Student: The target is a putative salivary lipocalin from Ixodes ricinus: MLALACVVAALLTSCDARLSREKRKELEAKSHNNTWLLFSERHTYHLLYRSNENDSFYGGNAPCVHITSLRCYSSEMLTWNQLFFKRVEKYDLYTEKYIWAHMEKFRKNFAAYDKVTFEYHLPEISGEEDFLLLFTDYRTCFTLRRLADKVHQVWMIDTKNETGIHANCHSAYEGVFEDKTGSGVKTRYYIYNEAICK

The starting minibinder is: MARRRERASTTRKLIKQVSRLLVEAFKELLRNGDDPEAVRIVIRVYRIFRKARGRPDDDPETDEIFAKLIKILRKVLKKLRRLRRRR

Predicted complex (target, then binder):
Amino acid sequence: MLALACVVAALLTSCDARLSREKRKELEAKSHNNTWLLFSERHTYHLLYRSNENDSFYGGNAPCVHITSLRCYSSEMLTWNQLFFKRVEKYDLYTEKYIWAHMEKFRKNFAAYDKVTFEYHLPEISGEEDFLLLFTDYRTCFTLRRLADKVHQVWMIDTKNETGIHANCHSAYEGVFEDKTGSGVKTRYYIYNEAICK
Amino acid sequence: MARRRERASTTRKLIKQVSRLLVEAFKELLRNGDDPEAVRIVIRVYRIFRKARGRPDDDPETDEIFAKLIKILRKVLKKLRRLRRRR
């Protein structure tokens, strides 16, 4: 009876039934880089700003990029999601894609799953982008660095209020938690715009 | 040149077909969570597909893999859709 309810939740609705709320909080306190802890709960993630103006993965210069969690597969470290962004020429319409997110360990000797790969296969071209998680407080925001080109991204979790996110997400964007050489000031190209995205 | 371009076009068509069927399979898994065997099959197909896409474009063995994945996905989709209609 109890085992049946837990199994159903783990397969259908909840992401990682192996983690009690207490254990999850313990793990969150030990690391700000754990992609499985971050992406294994049901949230909507809104791209606040990034370091490149045009990004073909997110519809070029399309605004209002966000990802909604659909389901997780905890034994596979995998989530299935929808990616949305507004059409540049018609802001009342969204383009939507299905994306897979894979959580992996990237840094050797690092205990946390600090890498996420976003992958899509439609409409016309398949794409895969690898990201290192630089910082998250698991509740308000996270900062990613794309491995291929070092594009930085700050995302909001559920909130559409920039002033409510943790300051360390902005600091991570500026490279505070990185051993960066030659890294300069990054322009912030805002993708979330309350007037358009609401 | 022409031969290589024709094979790449065939491979691209197969990839698009696998991708379309995979999206449909994951949609059916959302609607029908009562078949854990189907979940395992769809996820394994996805992993094989992901790995196979990393191979060279003009490899006939890769095309055979994609064709096999298409057959498996069609069978699983038929089962999942039948289960949903069982009323």

Tutor: All structures and changes in binding here are predicted, not measured.

Student: Assume Y46H is introduced into the binder. Is binding predicted to drop?

Tutor: No, it's predicted to rise. On binder helix 2, Y46 lies against target L78, W100, H102 and E119, hydrogen bonding to the last two. Histidine gives up H102 but keeps the rest, while binder S19 gains a hydrogen bond to target H121 and binder R50 loses its salt bridge to target E119. A smaller polar ring may fit this spot more comfortably. This mutant becomes the baseline.

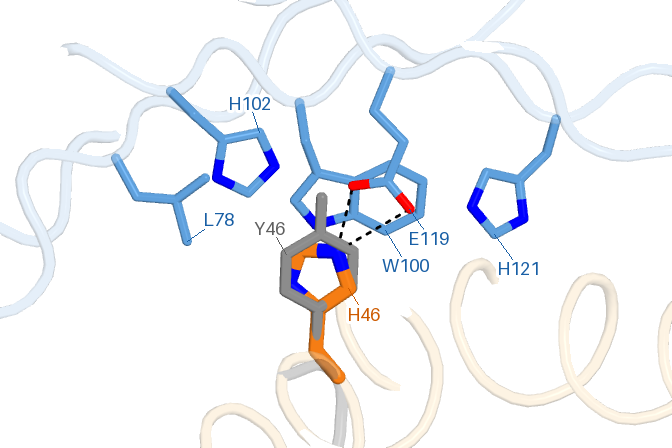
Y46H near target L78, W100, H102 and E119, with the old side chain gray, the new one orange and target residues blue. Here and below, any dashes link polar atoms that lie close in one sampled model; the description keeps to bonds found in a majority of the models.

Student: Is complex formation favoured or disfavoured by K16I, D34R, I43Y and R50Q together?

Tutor: Strongly disfavoured, and no reliable bound structure is predicted. In the baseline, K16 touches target P123, I43 rests on target Y73 and E76, loop residue D34 pairs with target R71, and R50 with target E104 and E128. Reversing one charge and removing another could spoil those pairings, but no single change can be blamed.

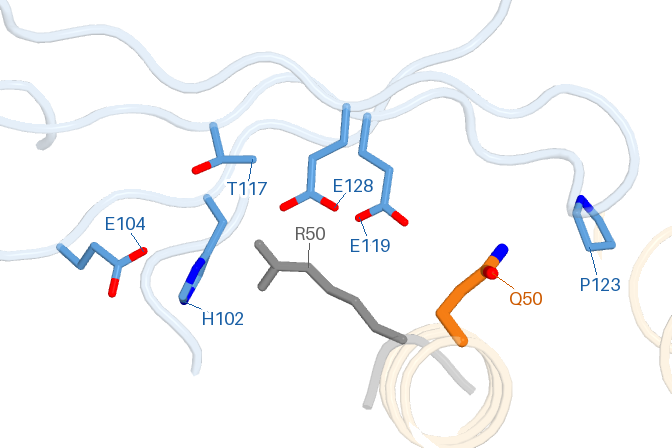
R50Q with target H102, E104, E119 and E128.

Student: How does binding shift, if at all, with L77V?

Tutor: It isn't predicted to shift appreciably. Position 77 is on binder helix 3, and neither side chain makes lasting contact with the target. The baseline keeps leucine.

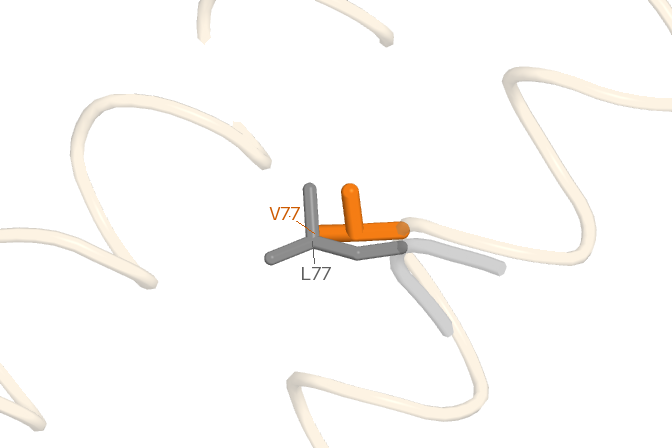
L77V, with no target residue near enough to draw.

Student: Does combining L29F, L30F, R47P and R50Q improve affinity?

Tutor: No, predicted affinity drops sharply, leaving no trustworthy pose. On helix 1, the baseline's L29 backbone hydrogen bonds to target R71, and L30 lies against target R71 and W80. Phenylalanines might crowd that area. Replacing R47 and R50 removes charges that pair with target glutamates, E76 in R47's case, and proline may also distort helix 2.

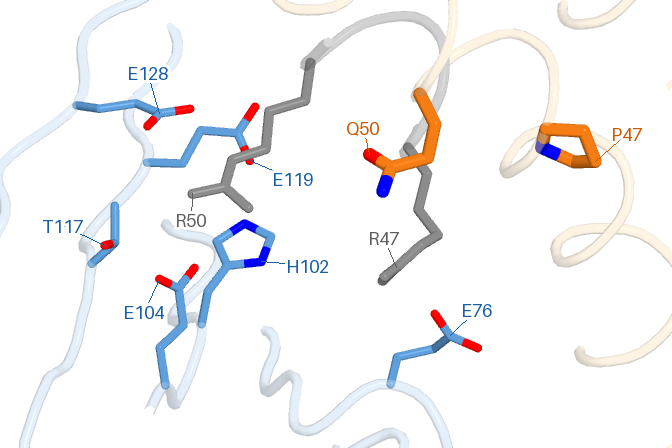
R50Q and R47P laid onto the baseline's pose, with target E76, H102, E104, E119 and E128.

Student: With R50S alone, does the binder become less sticky?

Tutor: Yes, less sticky in the prediction. R50 hydrogen bonds to target H102 and forms salt bridges with target E104 and E128. Serine finds hydrogen bonds to target E119 and H121 instead, and nearby contacts rearrange. A short neutral group apparently can't replace a long positive one among these glutamates, so R50 stays.

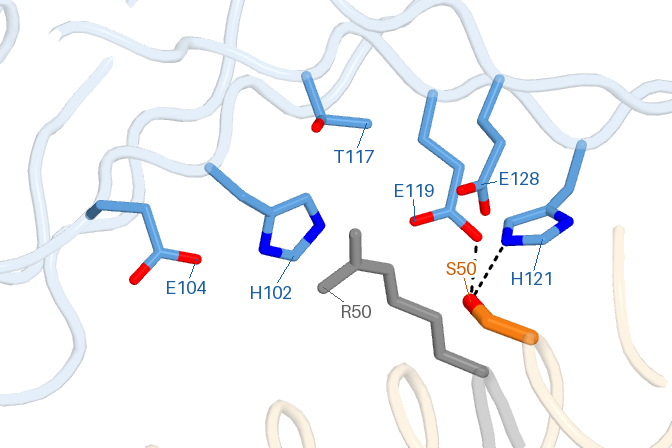
R50S with target H102, E104, E119, H121 and E128.

Student: How's binding affected by R4A, L30V, R53W and G54R?

Tutor: Positively, the prediction says. On helix 2, R53 trades its salt bridges with target E119 and E128 for a tryptophan spread across target H121, S126, G127 and E128. G54 has no steady contact, whereas R54 pairs with target E128, and R50 regains target E119. V30 keeps leucine's contacts and adds a backbone hydrogen bond to target R71. Position 4 stays off the interface.

Broader packing with continued charge pairing could explain the gain, though the credit can't be divided. All four changes join the baseline.

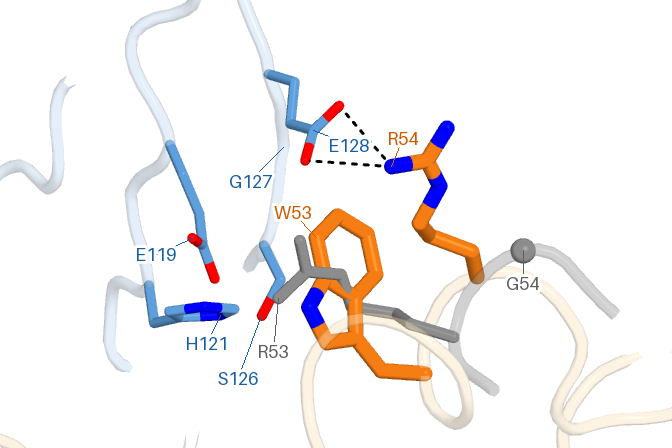
R53W and G54R with target E119, H121, S126, G127 and E128.

Student: Assume K27Y is introduced. Is binding predicted to drop?

Tutor: No, it's predicted to stay about level. On helix 1, K27 lies against target W80 and Y98, while tyrosine touches only W80. Binder V30 loses target R71 as binder L29 settles against target Y73. The added ring seems to bring no net benefit, and lysine stays.

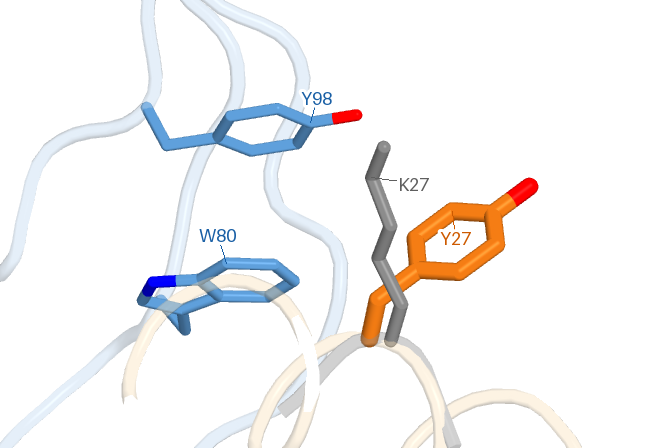
K27Y with target W80 and Y98.

Student: Do V23I, K27H, L29F and R50E favour or disfavour the complex?

Tutor: They're predicted to disfavour it strongly, with no dependable binding arrangement. The baseline's V23 and K27 both touch target Y98, and L29 only grazes target R71 and Y73. R50E puts a negative charge where arginine pairs with target E119 and E128. Repulsion is plausible, although the helix 1 changes may contribute.

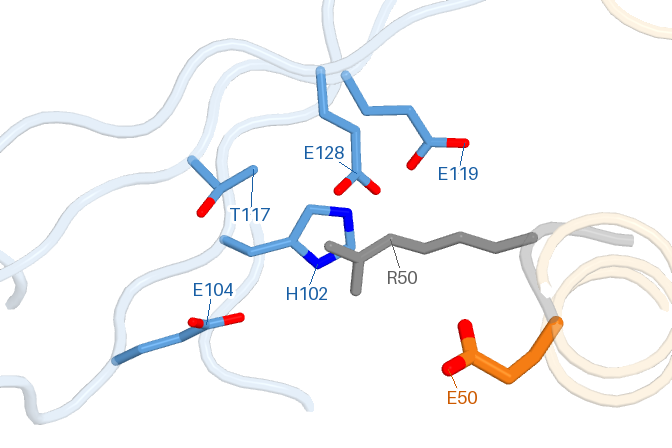
R50E laid onto the baseline's pose, with target H102, E104, E119 and E128.

Student: Can you tell me how binding shifts with R87M?

Tutor: Predicted binding hardly moves. This is the binder's C-terminal residue, and neither side chain holds on to the target. The change isn't kept.

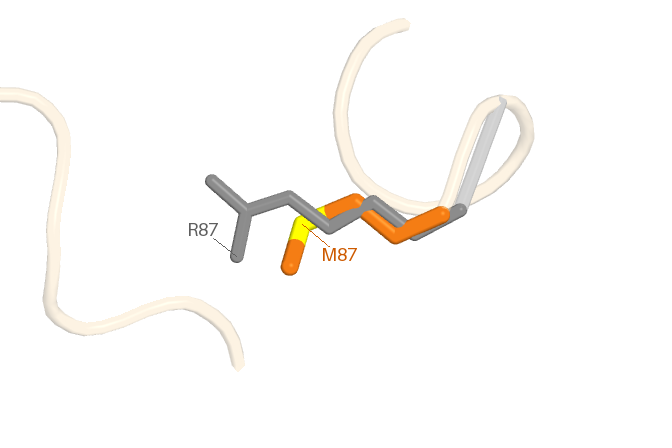
R87M, with no target residue close enough to show.

Student: Is affinity improved by I15T, F26V, I43Y and H46Y?

Tutor: No, predicted affinity falls steeply, and the binder has no convincing placement. I15 merely brushes target S126, but F26 sits among target Y73, W80 and W100, an aromatic patch that valine probably can't fill. The tyrosines also add bulk, at 43 against target Y73 and E76, and at 46 against target L78 and W100. These effects can't be separated.

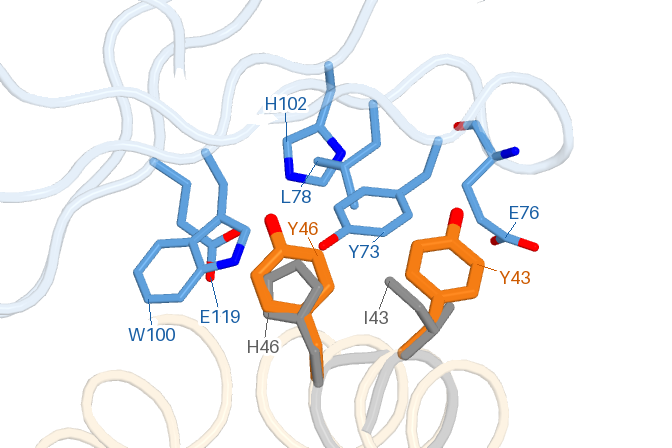
H46Y and I43Y laid onto the baseline's pose, with target Y73, E76, L78, W100, H102 and E119.

Student: With T10E, K16R, H46Y and W53R, does the binder become less sticky?

Tutor: Yes, it's predicted to be much less sticky. Position 10 stays clear of the target, and R16 touches target P123 as lysine does. Y46 recovers its hydrogen bond to target H102, but R53 contacts only target H121, giving up tryptophan's spread over S126, G127 and E128. Both reverse changes from earlier gains, which may explain the fall.

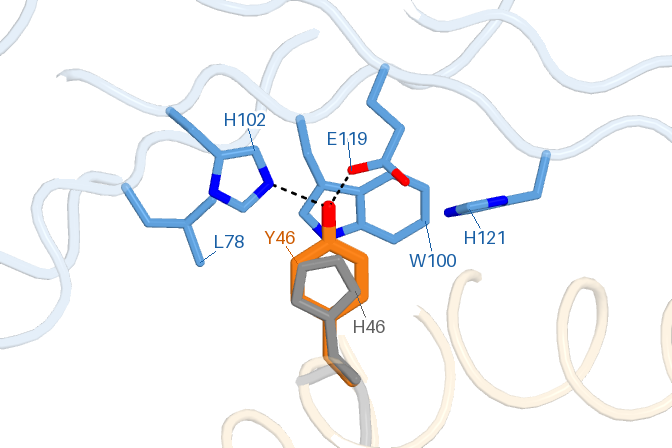
H46Y with target L78, W100, H102 and E119.

Student: How's binding affected by R54E?

Tutor: Negatively, by the prediction. The salt bridge from R54 to target E128 gives way to two negative charges close together. Since nothing else is changed, this suggests that charge matters here, and the baseline keeps arginine.

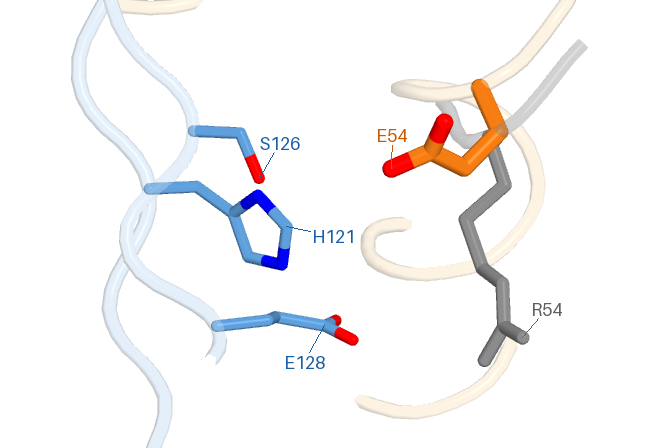
R54E with target H121, S126 and E128.

Student: Assume Q17E, K27A, H46Y and W53R are introduced. Is binding predicted to drop?

Tutor: Yes, it's predicted to drop a long way. Position 17 has no steady contact, and A27 keeps target W80 but loses Y98. Y46 again bonds to target H102, while binder R50 loses its own bond there. R53 hydrogen bonds to target H121 and S126 but misses G127 and E128. Two heavy losses now share H46Y and W53R, which implicates the pair without showing which matters more.

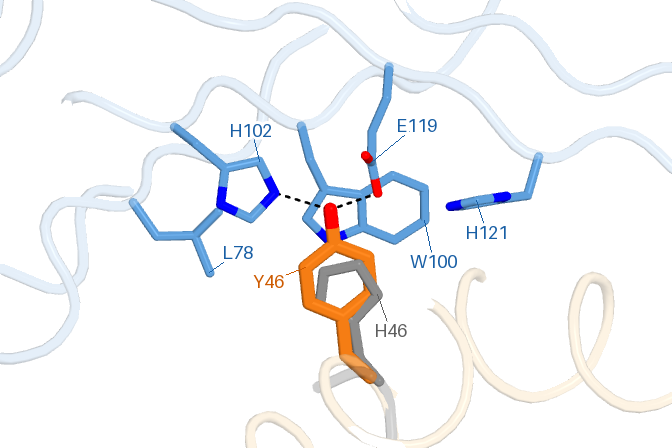
H46Y beside target L78, W100, H102, E119 and H121.

Student: Is complex formation favoured or disfavoured by S19K, K27Y, L29K and R47M?

Tutor: Heavily disfavoured in the prediction. K19 keeps serine's contact with target H121 and adds a hydrogen bond to target S126. K29 bonds to target Y73 but brings positive charge near target R71, and M47 touches target E76 without arginine's salt bridge. Y27 touches only target Y98, while binder V23 and F26 lose target Y98 and Y73, respectively. K27Y alone is about neutral, so poorer charge matching and loosened packing from the combination are plausible causes.

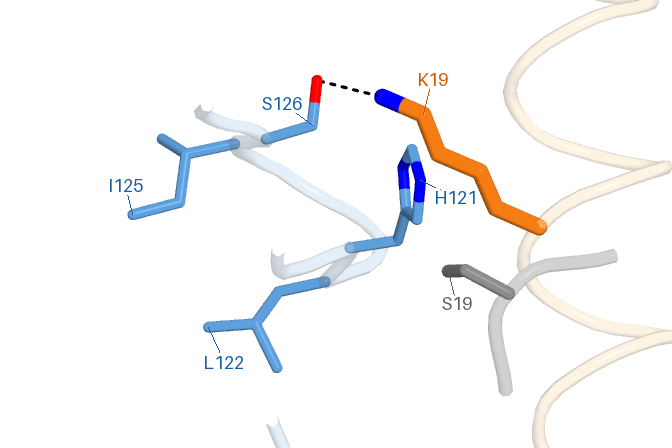
S19K with target H121, L122, I125 and S126.

Student: How does binding shift, if at all, with V30T?

Tutor: It's predicted to stay much the same. V30 rests on target R71 and W80, with a backbone hydrogen bond to R71, whereas the similarly sized but polar threonine only skims them. Target W80 gains binder V23 and loses binder K27. The contacts don't clearly explain the tie, and valine stays.

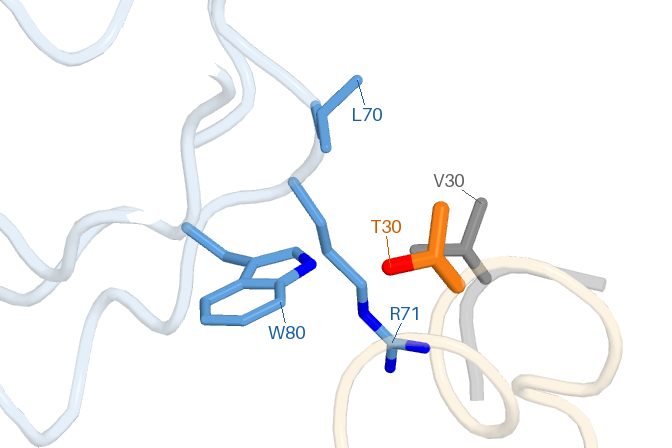
V30T with target L70, R71 and W80.

Student: Which design is best overall?

Tutor: The baseline carrying R4A, L30V, Y46H, R53W and G54R, which has a confidently modelled interface and is predicted to bind far better than the start: MARARERASTTRKLIKQVSRLLVEAFKELVRNGDDPEAVRIVIRVHRIFRKAWRRPDDDPETDEIFAKLIKILRKVLKKLRRLRRRR

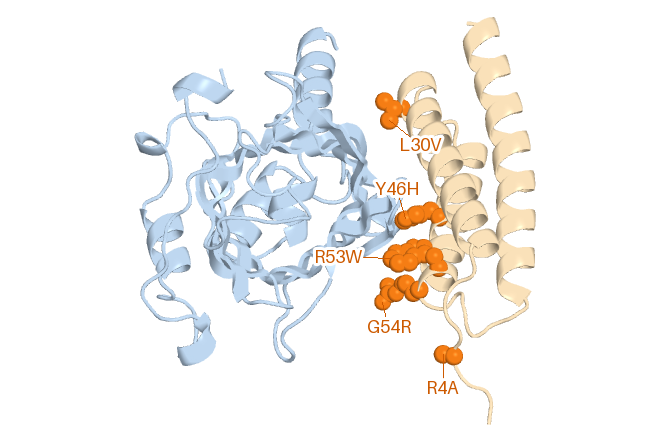
The final complex, with the target pale blue, the binder pale orange and side chains that differ from the start as orange spheres.

Student: What does this target want from a binder?

Tutor: The predictions favour two helices combining nonpolar packing with well-placed positive charge. Helix 1 sets F26 among target Y73, W80 and W100, supported by L22, V23, K27 and V30. Positions 27 and 30 tolerate some variation.

On helix 2, V39 and I43 cover target Y73, and compact H46 is preferred to tyrosine beside target L78, W100 and E119. F49 and W53 put aromatic rings against target H121. Arginines at 47, 50 and 54 meet target E76, E119 and E128, with single changes supporting those at 50 and 54.

The predictions argue against serine at 50, negative charge near target E128, and restoring Y46 and R53 together. On evidence from combined changes only, they also discourage shrinking F26, proline in helix 2, and positive charge beside target R71.